User: What surface does the minibinder cover on this target, a bacterial GIY-YIG domain-containing protein?

Target sequence: MKRPAIYMMTNKPNGTLYIGVTSHLIQRVFQHKNGITPGFTDRYNCKKLVYYEFFDDMENAILREKKLKGGPRKQKVRLIESINPEWIDLYEPICT

Starting binder: SKYYEKLGEFLDKPDIDLKKVKKDIGKVEKNLSSSTLLEFNKASAELFKAEDIKDPKLKRKASAKLTKVLKDMYLEAKKNQ

Computed backbone of the complex, before any changes:
Amino acid sequence: MKRPAIYMMTNKPNGTLYIGVTSHLIQRVFQHKNGITPGFTDRYNCKKLVYYEFFDDMENAILREKKLKGGPRKQKVRLIESINPEWIDLYEPICT
Amino acid sequence: SKYYEKLGEFLDKPDIDLKKVKKDIGKVEKNLSSSTLLEFNKASAELFKAEDIKDPKLKRKASAKLTKVLKDMYLEAKKNQ
Repeated sequence: MKRPAIYMMTNKPNGTLYIGVTSHLIQRVFQHKNGITPGFTDRYNCKKLVYYEFFDDMENAILREKKLKGGPRKQKVRLIESINPEWIDLYEPICT
Repeated sequence: SKYYEKLGEFLDKPDIDLKKVKKDIGKVEKNLSSSTLLEFNKASAELFKAEDIKDPKLKRKASAKLTKVLKDMYLEAKKNQ
């Protein structure tokens, strides 16, 4: 089922952050974790899903992703820690 | 139907299929500015070159630039529908 979302991947707690947008969160994170997506997450080993946020439409998800990418790192860290203070991999929980 | 929504589908793919993207852009071209179309053509040419010379570093850079352009196109096409 299509559900617009933004998400953040990392390589370790408080590590390198990748921000993406998708309409299929589980599939997209699977691609990152298995190196199917050539690019940043494969290059920097960002295989842990540490944040996600759903939206009603893709426009709002894209706008949110652009604002977070352009904003300071501490803003992204605050968002992560607001729902995931231990920086656990959220992938297994969203698959159930 | 809303052809700009098909642009969003490319954000979910591991590789960008330029043939399909160019086809879908043709359906929304009237809703896009000349500057946006120029940026798409430039990003496409960079990706084509990177693939032709088989340079993975250039391919990563060109793909990231093209993905950014596709997001901008989605927003512009939706706004101007």

Expert: The site includes a strand carrying target V21 and T22, followed by S23 and H24 in a loop and Q27, R28 and Q31 in a helix. It also takes in the loop from I36 to G39, nearby R43, and a helix where nonpolar M58, I62 and L63 lie among charged E59, E65, K66 and K69. The starting binder has four helices, and its placement on the target is uncertain. All structures and outcomes here are computed predictions, plausible but unconfirmed by measurement.

User: Each step is compared with the best design so far, the baseline. What comes of changing the binder's D to Q at position 12 and L to A at position 75?

Expert: D12 is in helix 1 and L75 in helix 4, and neither has assignable contacts without a reliable pose. The pair is predicted to diminish binding, so the baseline stays. The variant is also unplaced, and the two effects cannot be separated.

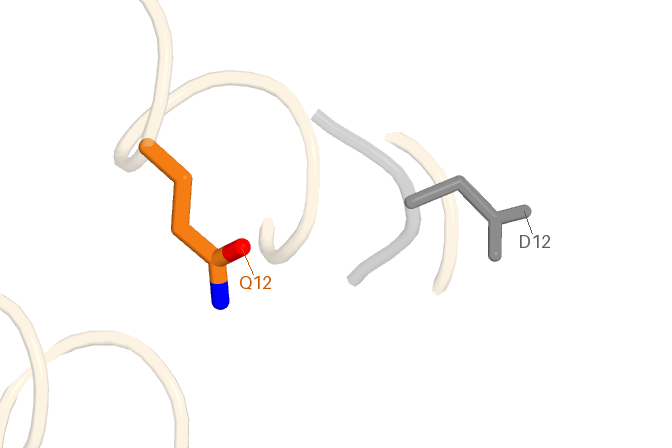
D to Q at binder position 12, with the old binder laid onto the new pose; close-ups show the old side chain in gray, the new in orange and any target residues in blue. The close-ups each come from a single predicted structure, whose polar contacts are dashed; the text goes by what most predictions agree on, which may be fewer bonds.

User: What about Y to F at position 74?

Expert: This removes the hydroxyl from a helix 4 ring whose partners are unknown. Predicted binding is essentially unchanged, and Y74 is kept. The pose remains uncertain, so this says little about the hydroxyl.

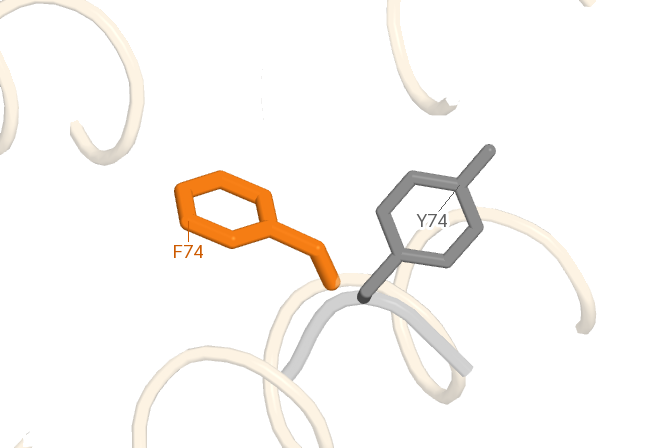
Y to F at binder position 74, with the old binder laid onto the new pose.

User: And L to V at position 75?

Expert: The leucine, with no established contacts, becomes shorter and beta-branched. The predicted effect is negative, and L75 stays. There is no dependable pose to explain it, though valine generally suits helices less well.

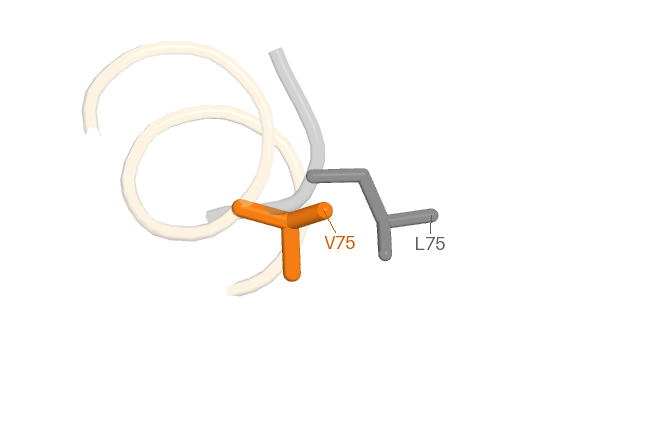
L to V at binder position 75, overlaid in the new pose.

User: How does P to Q at position 14 fare?

Expert: P14 lies in the loop after helix 1, its contacts undetermined. Replacing it is predicted to diminish binding, so it remains. The variant has no clear placement either; perhaps proline's rigidity helps shape the loop.

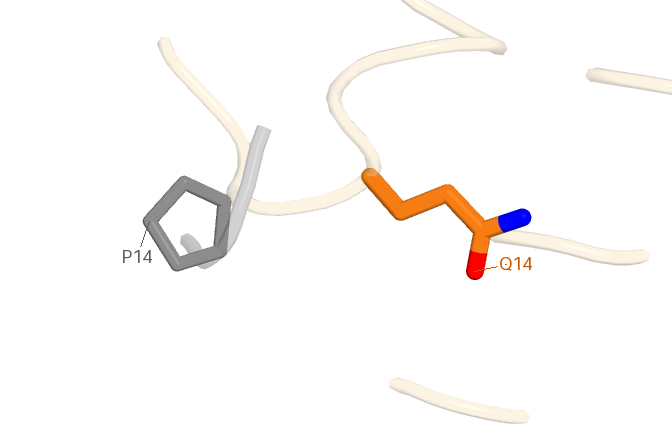
P to Q at binder position 14, overlaid in the new pose.

User: What does L to Y at position 11 do?

Expert: It puts a larger, aromatic side chain in helix 1, where the leucine has no known partner. The change has a negative predicted effect and is dropped. With neither design reliably placed, contacts offer no explanation.

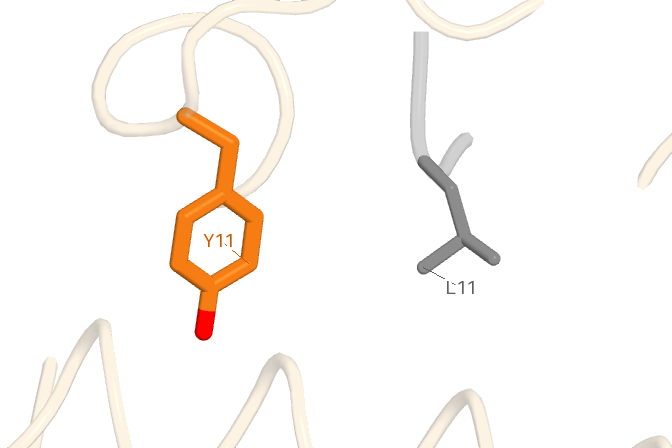
L to Y at binder position 11, overlaid in the new pose.

User: Suppose P to T at position 14 comes with K to Y at position 78?

Expert: Neither the loop proline nor the helix 4 lysine has defined contacts. Together the changes are predicted to diminish binding, and both are set aside. The pose is still unresolved, and either could be responsible.

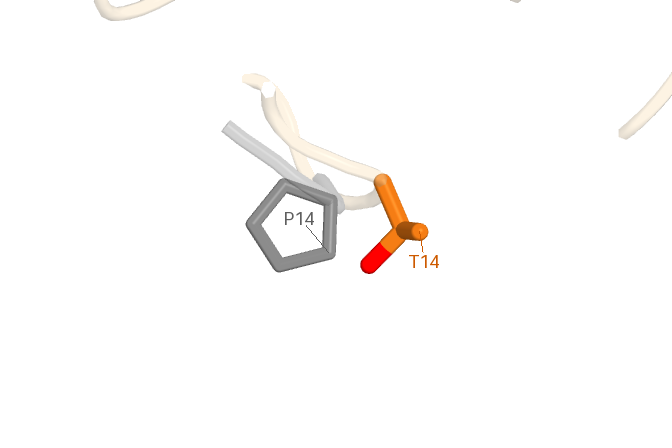
P to T at binder position 14, overlaid in the new pose.

User: What about N to G at position 41?

Expert: N41 sits in helix 3, with no partner that can be named. The predicted effect is negative, leaving the baseline as it is. Glycine may loosen the helix, but there is no trustworthy complex to support that inference.

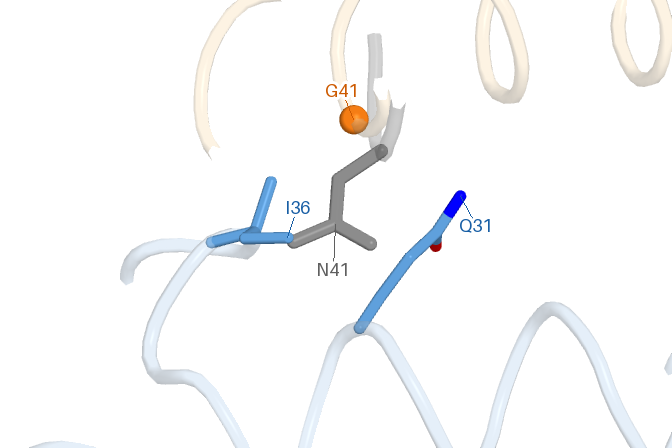
N to G at binder position 41, overlaid in the new pose, with target Q31 and I36.

User: And L to E at position 75?

Expert: A charge replaces the nonpolar leucine, whose contacts are still unknown. This is predicted to diminish binding, so L75 stays. The variant's placement is unclear, but the results so far suggest a preference for a sizeable nonpolar side chain here.

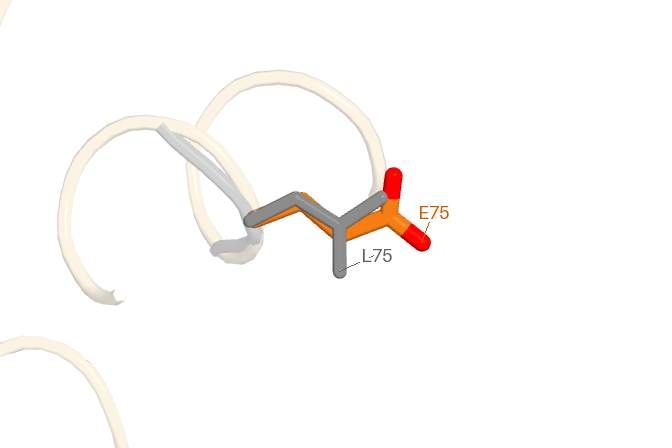
L to E at binder position 75, overlaid in the new pose.

User: What follows from K to R at position 13 with L to K at position 75?

Expert: Loop position 13 keeps its positive charge and helix 4 gains one; neither old residue has settled contacts. The predicted effect is negative, and neither change is kept. Losing leucine may again matter, though the pairing and the uncertain pose leave that open.

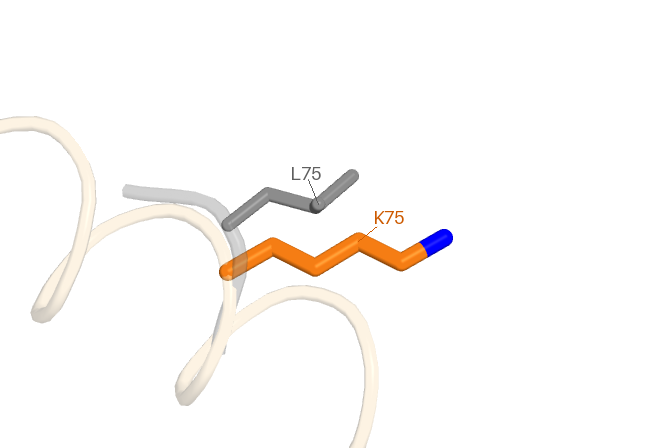
L to K at binder position 75, overlaid in the new pose.

User: What about K to E at position 13?

Expert: This reverses the charge of the same loop lysine, which has no assigned partner. It is predicted to boost binding greatly, and the variant becomes the baseline.

The binder now takes a well-defined pose, in which the backbone of its E13 hydrogen-bonds to target R28. Binder L11 and D12 meet the region around the target's strand, while binder Y74 and L75 lie against the helix bearing target I62. A backbone bond does not require glutamate, so that contact alone cannot explain the gain. Plausibly, a negative charge lets the loop approach positive R28 where lysine is repelled.

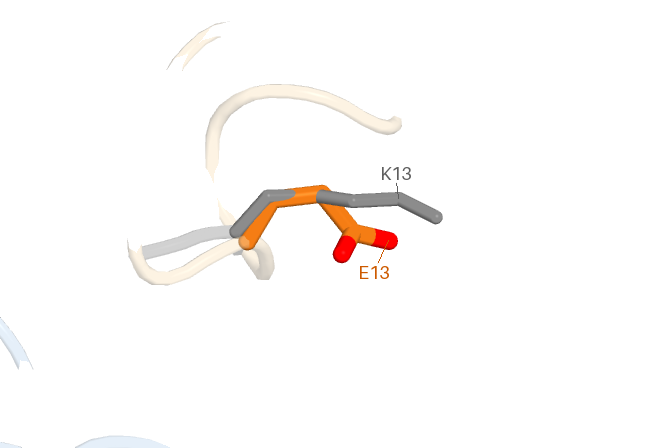
K to E at binder position 13.

User: How do L to A at position 11 and D to K at position 12 fare together?

Expert: Binder L11 rests against target V21, M58 and I62. Binder D12 hydrogen-bonds to target T22 and S23 and to the backbone of S23 and H24, nestling against those two, while its own backbone bonds to target Q31. The predicted effect is strongly negative, so the baseline holds.

The defined pose is lost. Alanine probably leaves the nonpolar patch uncovered, and lysine's side chain cannot accept hydrogen bonds as aspartate's does, but the share of each is unknown.

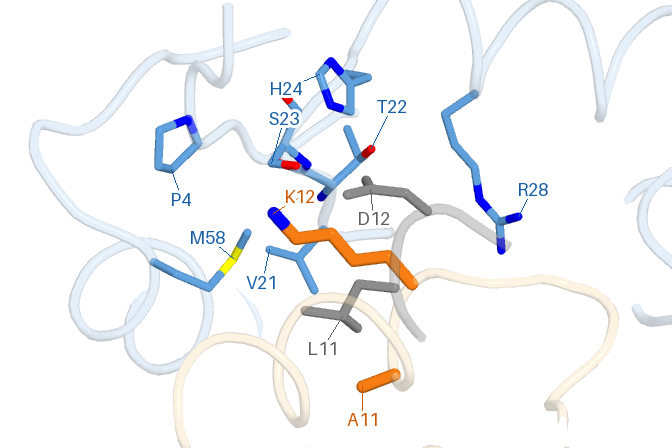
L to A at binder position 11 and D to K at position 12, laid onto the earlier pose, with target residues including V21, T22, S23, H24 and M58.

User: And Y to R at position 74?

Expert: Binder Y74 lies across target M58, E59 and I62. Arginine is predicted to diminish binding sharply and is not kept. The binder can no longer be placed reliably. Although arginine could in principle pair with target E59, this surface seems to favor a broad ring over a flexible charged chain.

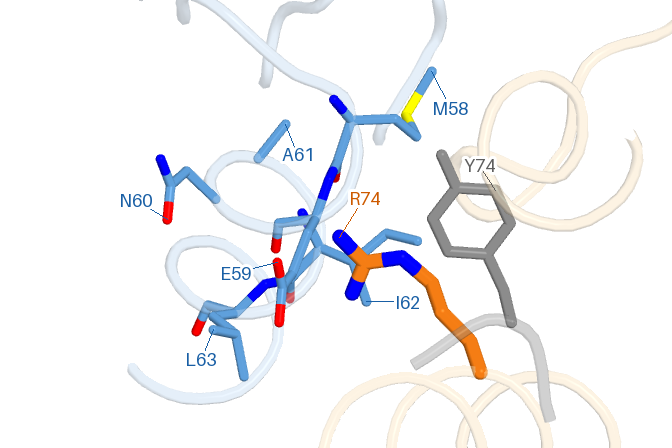
Y to R at binder position 74, laid onto the earlier pose, with target residues including M58, E59 and I62.

User: What does L to I at position 11 do?

Expert: It moves the branch point of the side chain that touches target V21, M58 and I62. The predicted effect is negative, and L11 stays.

Isoleucine only grazes target V21 and I62. Binder D12 loses its packing with target H24 and its backbone bond to Q31, and binder E13 loses its bond to target R28. New contacts, binder D12 with target T22 and binder K71 with target I62, apparently do not compensate. Leucine's shape likely helps seat the neighboring polar residues.

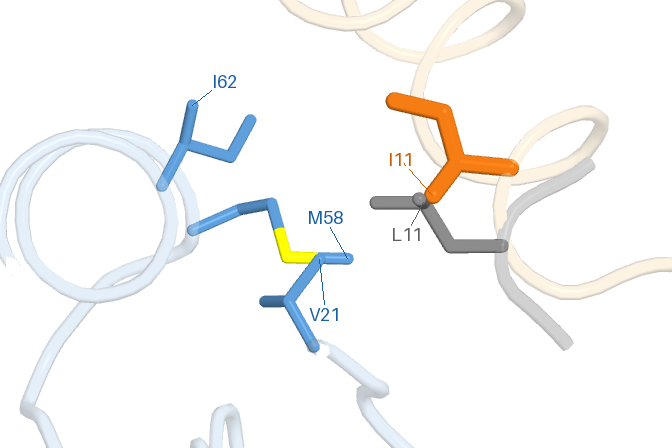
L to I at binder position 11, with target V21, M58 and I62.

User: What about S to K at position 35 with L to E at position 75?

Expert: Binder S35, in helix 3, makes no lasting contact, whereas L75 now presses against target E59, I62 and L63. This step has a large negative predicted effect and is discarded. The pose becomes uncertain. Glutamate would plausibly sit poorly between nonpolar residues and acidic target E59, in keeping with its earlier result alone, though the lysine may contribute.

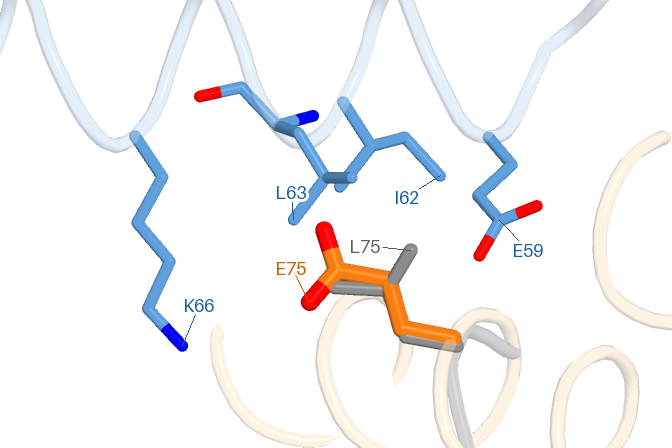
L to E at binder position 75, laid onto the earlier pose, with target E59, I62, L63 and K66.

User: And R to E at position 60?

Expert: Binder R60, in helix 4, touches target G39 and lies near the like charge of target R43. The reversal is predicted to boost binding and joins the baseline. E60 keeps the G39 contact and forms a salt bridge with R43, while binder K71 gains contact with target I62. Turning repulsion into attraction is the likely reason.

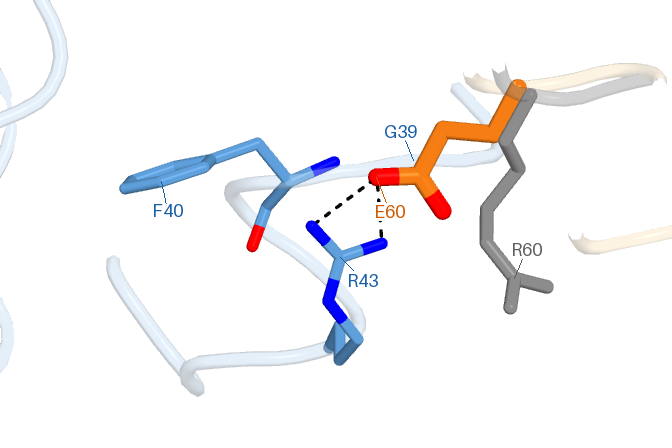
R to E at binder position 60, with target G39, F40 and R43.

User: What comes of I to V at position 25 with F to Q at position 48?

Expert: Binder I25 in helix 2 and F48 in helix 3 make no consistent contact with the target. The predicted effect is positive, and both changes carry forward. The new residues do not engage the target steadily either, so contacts do not explain the gain, and neither can be credited alone.

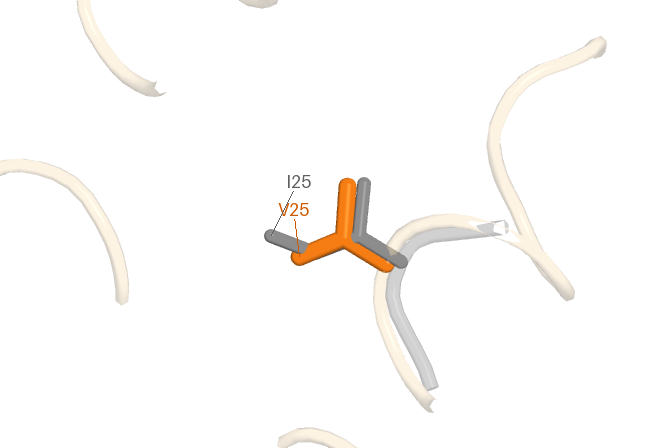
I to V at binder position 25.

User: How does Y to I at position 74 fare?

Expert: The ring covering target M58, E59 and I62 gives way to a smaller nonpolar group. That is predicted to diminish binding, so Y74 remains.

Isoleucine reaches target E59 and I62 but misses M58. Binder L11 also loses target V21 and M58, and binder D12 shifts its packing from target S23 to T22. The ring's reach may help both helices sit properly, which would fit the tolerance of phenylalanine, although that result comes from an unplaced design.

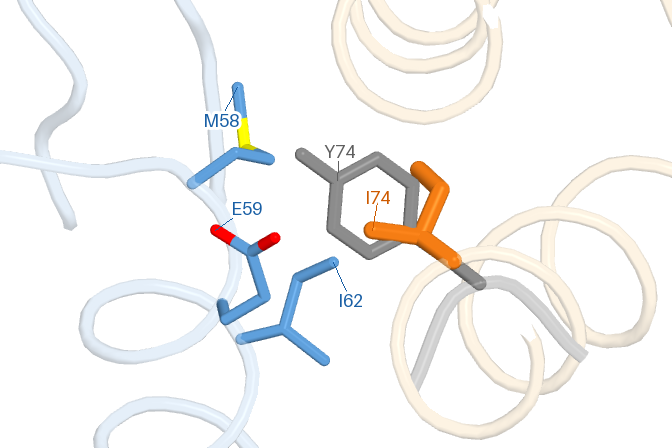
Y to I at binder position 74, with target M58, E59 and I62.

User: What about Y to D at position 3 with G to A at position 8?

Expert: Both sit in helix 1, without persistent target contacts. The pair is predicted to boost binding and enters the baseline. Binder A8 now touches target M58, while D3 has no regular partner. Alanine may add packing and steady the helix, but its effect is not isolated from that of D3.

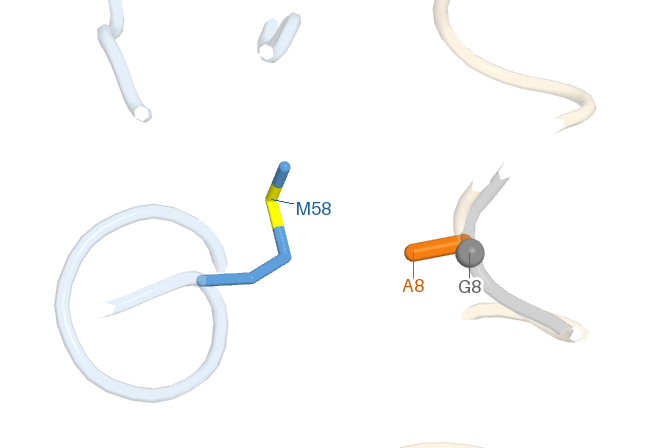
G to A at binder position 8, with target M58.

User: Which design ranks best overall, and what does this target want from a binder?

Expert: The best carries D3, A8, E13, V25, Q48 and E60. It has a confidently modelled interface, and its predicted binding is far better than the start's.

Best design: SKDYEKLAEFLDEPDIDLKKVKKDVGKVEKNLSSSTLLEFNKASAELQKAEDIKDPKLKEKASAKLTKVLKDMYLEAKKNQ

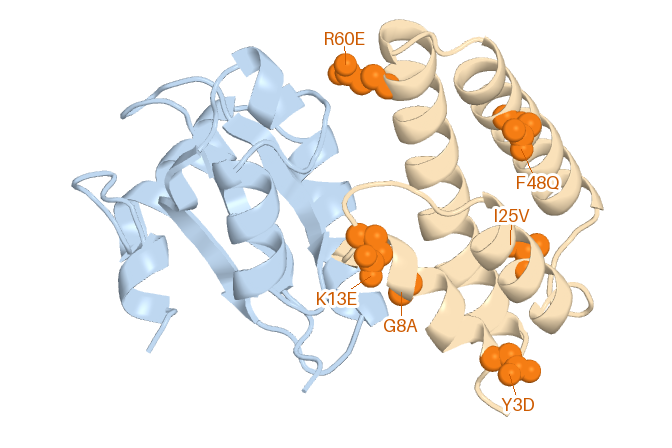
The whole final complex, with the target in pale blue, the binder in pale orange and side chains that differ from the start as orange spheres.

The predictions favor well-fitted nonpolar side chains at the center: binder L11 against target V21 and M58, an aromatic ring at binder position 74 over target M58, E59 and I62, and binder L75 against target E59, I62 and L63. Binder A8 adds a small contact with target M58.

Beside these, they favor binder D12 for hydrogen bonds along target T22 to H24, binder P14 against target I36, and glutamates at binder positions 13 and 60, near target R28 and R43. Further salt bridges, not tested individually, join binder E9 to target K2, binder K71 to target E65, binder D72 to target K66, and binder K78 to target D57 and E59.

On the binder, the predictions argue against positive charge at 13 and 60, and possibly 12, against reshaping L11 or replacing P14, and against charged or smaller aliphatic side chains at 74 and 75.